The surface our binder covers is an exposed β-strand and the largely hydrophobic patch beside it, on an SDR-family protein from Alphaproteobacteria. The binder is an 84-residue miniprotein.

Target: MSNHWFLTGASSGIGRHLAELILAAGDDLTATARKPESLDDLAAKYPSQLRVEALDVTVKDDIAAVVARAQARRPVDILVNNAGGGVIGATEEMSDAEVEGQIALNLMAPIHITRAFVPAMRLRGSGRIIQISSASGQGSLPTSSLYHVAKWGLEASANASARSLNPSTCS

Starting design: RTFVDIFVFLNASLEEAALAIQASKNYFSEYLEEEFGMSEEEIEELFDEVLDEFEDAYEEAKENGDGTFVFIVILRVESDVDDN

A model of the two together, with the target as the first chain:
Amino acid sequence: MSNHWFLTGASSGIGRHLAELILAAGDDLTATARKPESLDDLAAKYPSQLRVEALDVTVKDDIAAVVARAQARRPVDILVNNAGGGVIGATEEMSDAEVEGQIALNLMAPIHITRAFVPAMRLRGSGRIIQISSASGQGSLPTSSLYHVAKWGLEASANASARSLNPSTCS
Amino acid sequence: RTFVDIFVFLNASLEEAALAIQASKNYFSEYLEEEFGMSEEEIEELFDEVLDEFEDAYEEAKENGDGTFVFIVILRVESDVDDN
């Protein structure tokens, strides 16, 4: 039986390539992008499999409606948090607003989206989550710092939801 | 130049997780071909190593039994042209 994927940041980069692989494998996809027309070519190619939603993942109030539509069409089996990105290197070149925007996009948005899905996944006793965090830049950066940020963010979101719901649901 | 992809998997199958890794390969392949002139064969060899490391790490994480798995890909690319 085919899966239903929910994928954020599907218009470019890794997200675009993942959307193409999901659809080529015969699975259904709800793909989000800030500019949904950027996916018109894929939507034309896979009109029965692909549903495109406009979503800025940093706008928390919009997440619930988009997730509800995806779930009503067909229960989501796999959530992929991919919207994001960053630059490795000198953060002192960024304004406070730019730093806050990076946190909202790369940390808070995955948490909010995951929380929106966990209740349904717990009720079904199934659900898979993939978090993708990408950065590029010049120089070397210790991978342990990036590892801890991504791991802590996903674990905090999943554990907070699991403590309020049955912990055996997502094994 | 350094690229870092961090993948956190919760309960995903190896097959599903491998799609995410393959998407990363496809994305970086375009960059590596265009910016550094790497052949398809060189790129395949590079990502075969990444996939082998991923599969080993996934099996080890499955033995630990918590359903959470973190995999980090670091791609450091420098061009001889850029060095000159």

Nothing here is measured in a lab: the structures are predicted, and every outcome is computed from them.

At the start, the binder's first strand pairs with the target through backbone hydrogen bonds running from target I129 to G137. The binder's first helix lies alongside, covering target W5, I14, H17, L18 and L21. Each design we look at is made from the best design so far and compared with it.

## Design 1: V4E and A20K

After V4E and A20K, predicted affinity is far lower. Binder V4 starts with a backbone hydrogen bond to target A135, while A20, in the helix, just grazes target L18, I130 and I132. The variant cannot be placed reliably on the target. Both changes introduce charge, and lysine seems a poor match for that greasy patch, but either could be responsible.

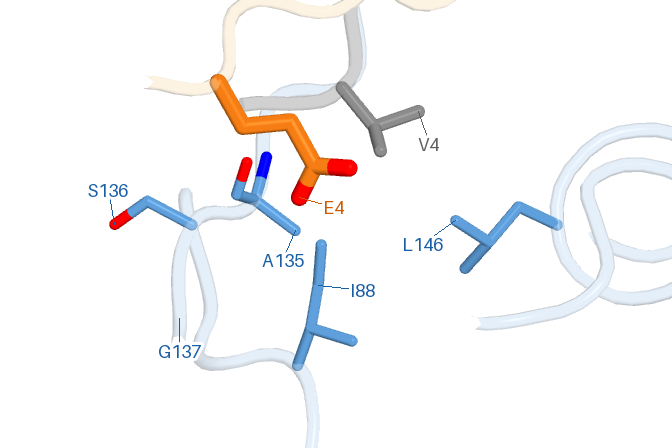
V4E near target A135 and L146, with the old side chain gray, the new one orange and target residues blue. Throughout, dashed lines are the polar contacts of just the one model drawn; the discussion ignores those that don't recur across predictions.

## Design 2: F9I and E16Y

The F9I, E16Y variant is expected to lose much of its affinity. Binder F9 rests against target I130. Binder E16 hydrogen-bonds to target N3, leans on W5 and I78, and forms a salt bridge with R128. No dependable complex emerges with the new pair. We remove an aromatic ring in one place and add one in another, so the cause is ambiguous.

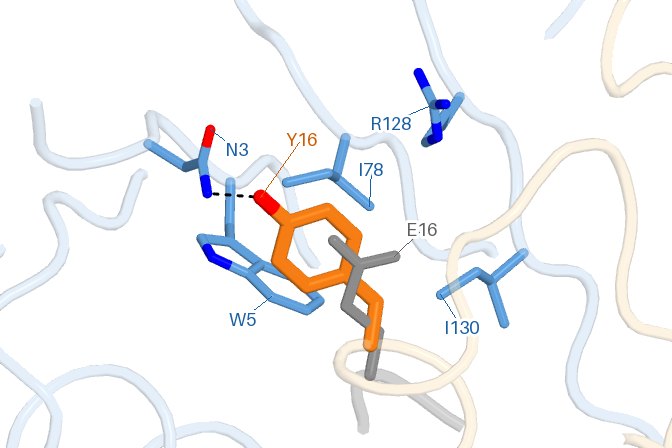
E16Y with target N3, W5, I78 and R128.

## Design 3: V4K and E16L

In silico, the affinity of the V4K, E16L variant declines sharply, and its position on the target is uncertain. Leucine cannot reproduce the polar contacts of binder E16 with target N3 and R128. Lysine keeps the backbone groups that pair with target A135, but puts a charge on the strand. Either might explain the loss.

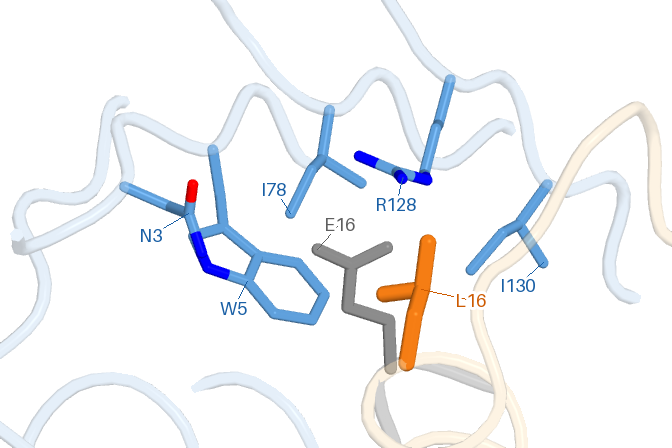
E16L with target N3, W5, I78 and R128.

## Design 4: R1K and A12E

Applied to the best design so far, R1K and A12E are predicted to strongly disfavor binding. Binder R1 only skims target S136 to Q138, whereas A12, in the loop after the strand, sits against target I130. We get no trustworthy arrangement afterwards. Since lysine preserves arginine's charge, I suspect the glutamate beside a hydrophobic residue, though that is an inference.

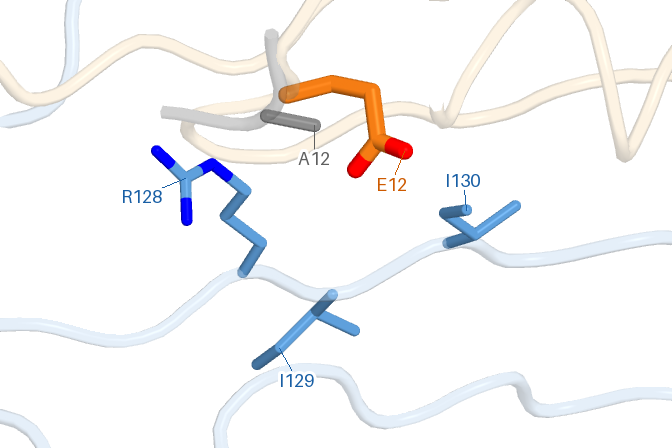
A12E with target R128, I129 and I130.

## Design 5: L19H and A20L

After L19H and A20L, computed affinity is much lower, with no settled placement for the binder. Binder L19 normally lies against target W5, and histidine makes that spot more polar. Next door, leucine may be too bulky for the space where A20 approaches target L18, I130 and I132.

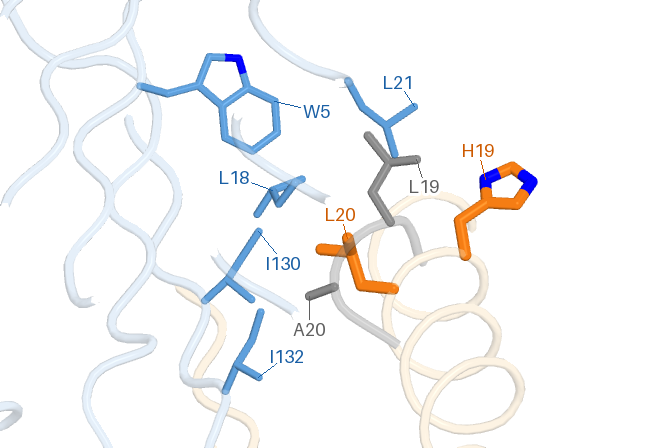
L19H and A20L with target W5, L18, I130 and I132.

## Design 6: F9I and N26S

The F9I, N26S variant is predicted to lose a great deal of affinity. Yet binder I9 still meets target I130, and S26 still meets target H17, like the residues they replace. Binder T2 and V4 even gain contacts with target L141 and T143, respectively. The contacts do not explain this result.

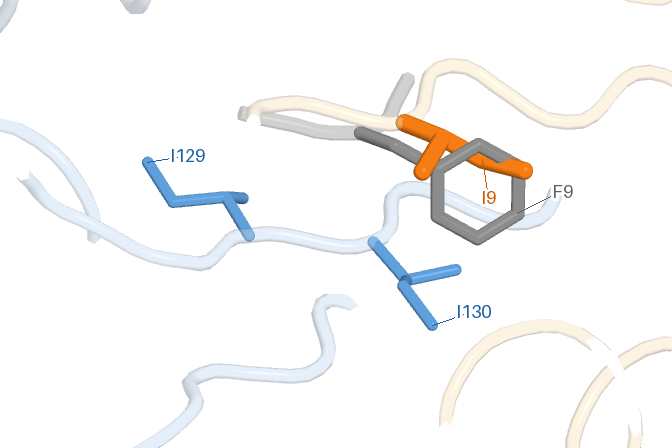
F9I with target I129 and I130.

## Design 7: F3Y and Q22R

In silico, the F3Y, Q22R variant's affinity is about level with the best design so far. Binder F3 lies on target S136, while the tyrosine only brushes target A135. In the helix, arginine keeps glutamine's contact with target L21, plausibly through the carbon stretch both share. We carry neither change forward.

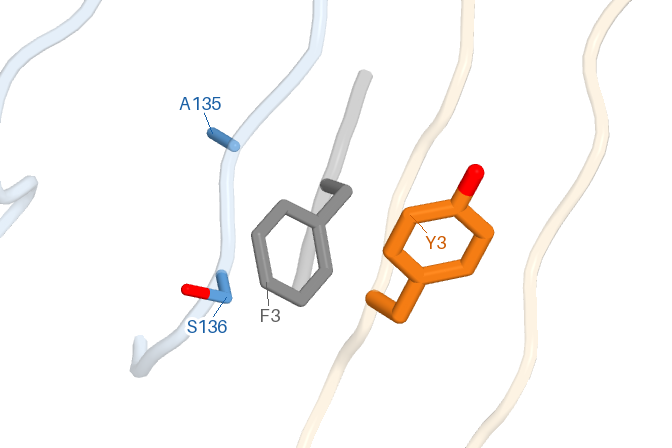
F3Y with target A135 and S136.

## Design 8: E16R and R76M

Together, E16R and R76M weigh heavily against binding in the prediction, and no reliable complex forms. Binder R76, on the second strand, has only glancing contact with target S140 and L141. At binder position 16, a positive charge replaces the salt-bridge partner of target R128, so repulsion is a plausible cause.

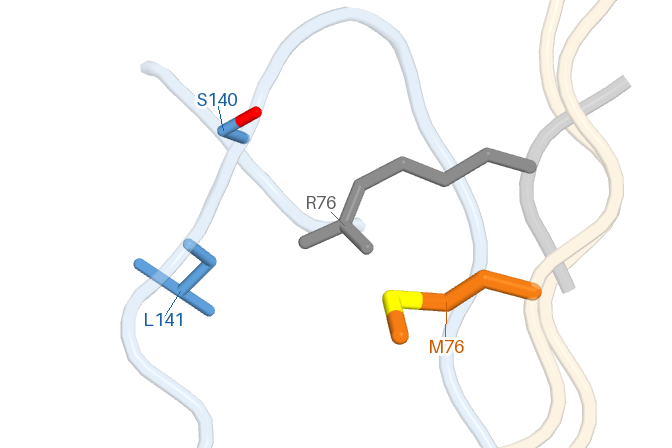
R76M with target S140 and L141.

## Design 9: F9H and L19N

After F9H and L19N, modelled affinity is far lower. We give up hydrophobic side chains that cover target I130 and W5, and the binder finds no convincing position. Polar groups are costly to bury without hydrogen-bond partners, which could matter at either site.

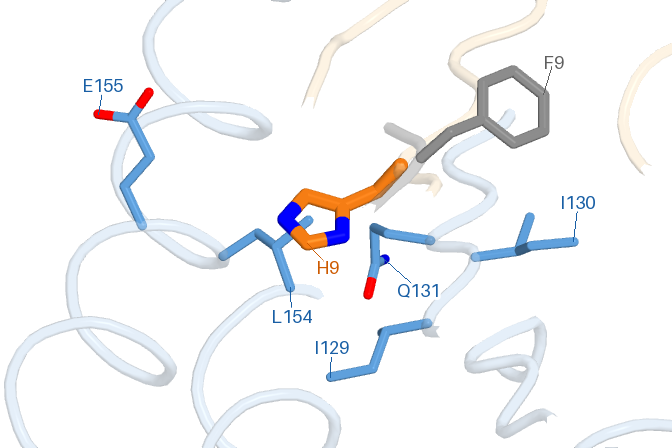
F9H with target I129, I130 and Q131.

## Design 10: S24I and R76T

The S24I, R76T variant should, by the prediction, keep roughly the same affinity. Binder S24 hardly reaches target I14, while isoleucine makes proper contact; T76 has no consistent partner. But the binder shifts, and its T2, V4 and D5 lose their hydrogen bonds to target G137, A135 and S134. Gains and losses may cancel, and we leave both changes behind.

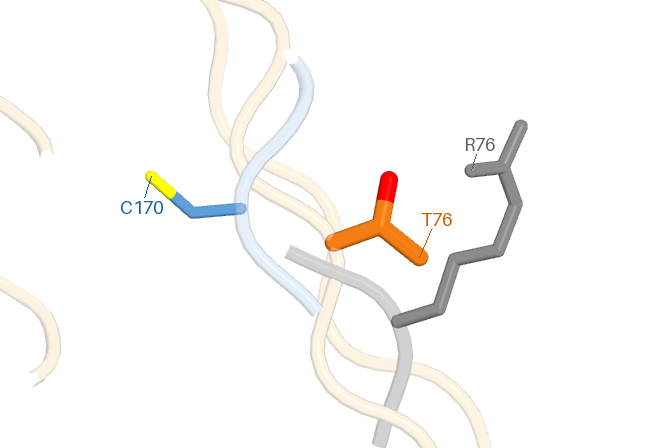
R76T with target C170, the old binder overlaid on the new pose.

## Design 11: E16S and R76M

In silico, affinity with E16S and R76M is on par with the best design so far, which stays in place. Binder S16 keeps contact with target W5 but gives up N3, I78 and the R128 salt bridge. Binder M76 settles against target L141. As the binder shifts, its N11 gains a backbone hydrogen bond to target R128, and its S13 touches the same residue.

Design 8 differs only in having arginine at position 16, so that arginine accounts for the gap between them. The salt bridge is dispensable here, perhaps because small serine lets neighbors take over in a way that arginine, tyrosine or leucine may not.

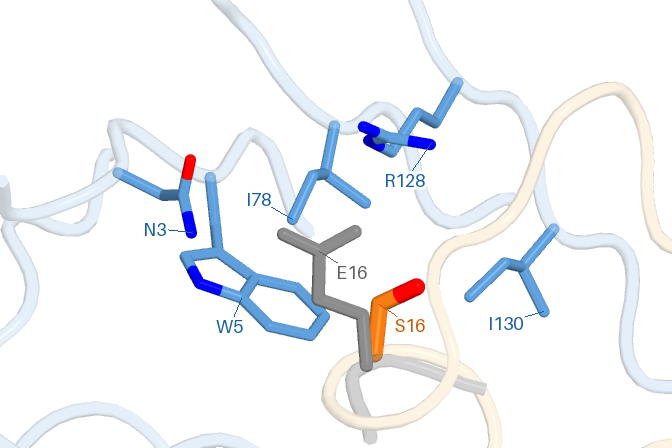
E16S with target N3, W5, I78 and R128.

## Design 12: V4I and I6T

Applied together, V4I and I6T are predicted to favor binding. Binder I4 keeps the backbone bond to target A135 and adds hydrophobic contact with I88 and L141, surroundings that may explain why glutamate and lysine accompanied losses. Binder T6 keeps the backbone bond to target S133, trading contact with L146 for a hydrogen bond to Y147 and contact with K151.

Both new residues are β-branched, which suits a strand, and we cannot divide the credit. This becomes the best design so far, and both changes carry forward.

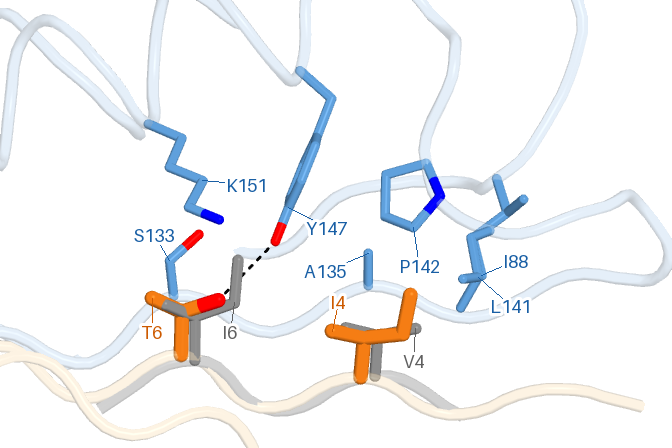
V4I and I6T with target I88, S133, A135, L141, Y147 and K151.

## Design 13: R1D and L10T

After R1D and L10T, predicted affinity is higher. In the design we just adopted, binder R1 hydrogen-bonds to target S136; aspartate merely grazes G137 and Q138. Binder T10 retains the backbone bond to target I129 but sheds leucine's side-chain contacts with I129, S161 and A162.

The binder also shifts. Its N11 hydrogen-bonds to the backbone of target G127, its E16 leans on target R128, and its F28 reaches target I14. Meanwhile binder T2 and I4 leave target I88, and F3 leaves target S136. The changed residues themselves lose contacts, so the gain may come from this repositioning. We keep both changes in the new best design so far.

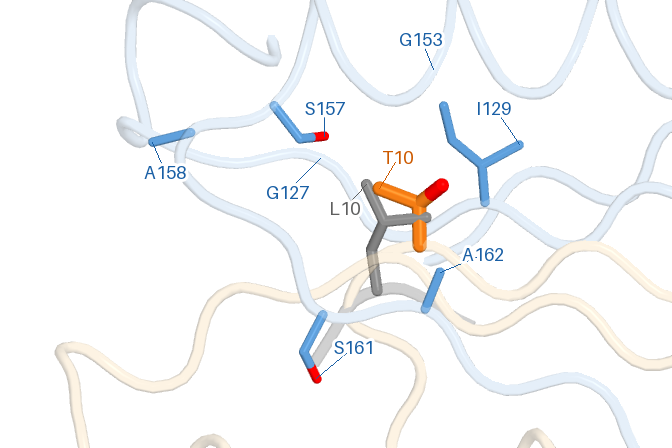
L10T with target I129, S161 and A162.

## Design 14: V8N and Y27D

The V8N, Y27D variant is expected to lose substantial affinity, and its placement is unresolved. Binder V8 pairs with the backbone of target Q131 and nestles against Q131 and A150, while Y27 covers target G13, I14 and H17. Asparagine is a weaker strand former than valine, and aspartate cannot supply a ring's broad surface. Either could undermine the fit.

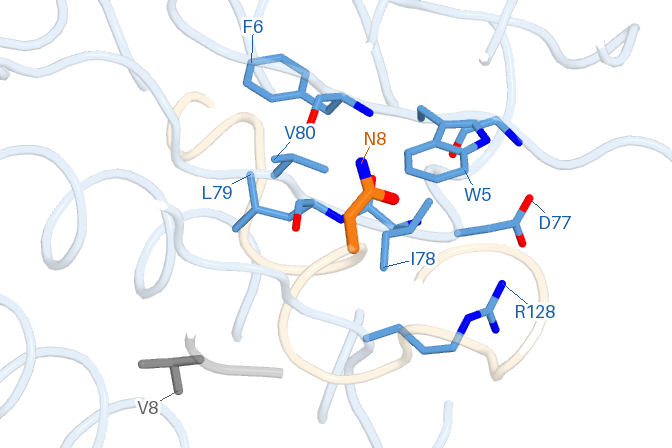
V8N with target W5, I78, V80 and R128.

## Design 15: F9I and A23Q

In silico, affinity falls steeply with F9I and A23Q, leaving no credible complex. Binder A23 sits against target H17 and L18, where glutamine may not fit. Binder F9 covers target I130, and isoleucine offers less surface. Every design that replaces F9 fares much worse, although none changes it alone.

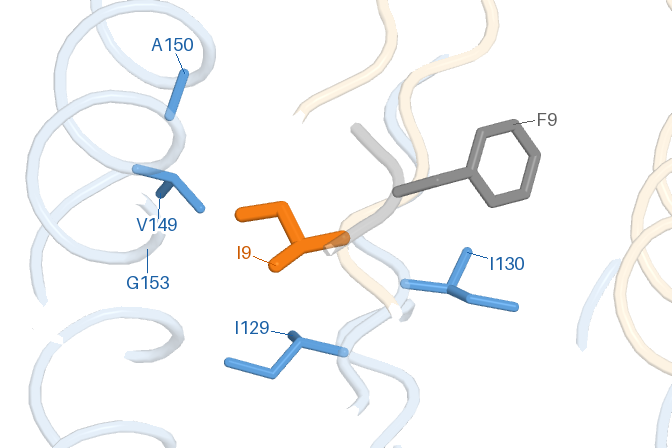
F9I with target I129 and I130.

## What this target wants

The best design overall is design 13, which carries R1D, V4I, I6T and L10T. Its interface is confidently modelled, and its predicted binding is far better than at the start.

Final design: DTFIDTFVFTNASLEEAALAIQASKNYFSEYLEEEFGMSEEEIEELFDEVLDEFEDAYEEAKENGDGTFVFIVILRVESDVDDN

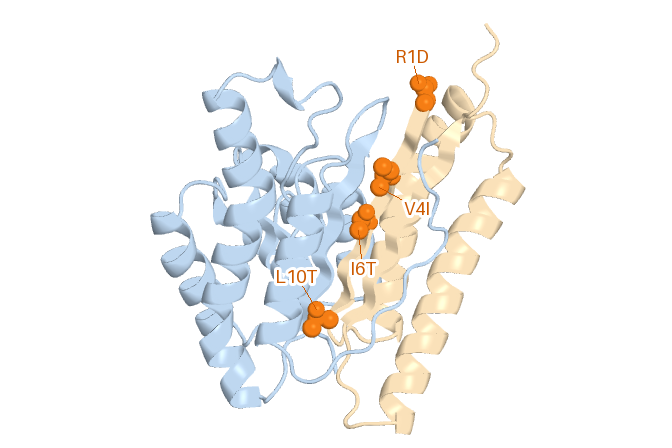
The final complex, with the target pale blue, the binder pale orange and side chains that differ from the start as orange spheres.

The predictions favor a binder strand that pairs with target I129 to G137 through binder positions 2, 4, 6, 8 and 10. β-branched residues suit these positions: isoleucine at 4 beside target L141, valine at 8 beside A150, and threonine at 2, 6 and 10. In the final model, binder T6 rests on target L146, without the Y147 hydrogen bond.

Over the hydrophobic patch, they favor keeping binder F9 on target I130, L19 on W5, and Y27 and F28 on I14. Small alanines appear to suit binder positions 12, 20 and 23. Position 16, facing target R128, takes glutamate, or serine alongside R76M, but disfavors arginine.

They also argue against charge at binder positions 4 and 12, bulk at 20 and 23, and polar replacements at 8, 9, 19 and 27. Because those changes all come in pairs, each warning about a single position remains an inference.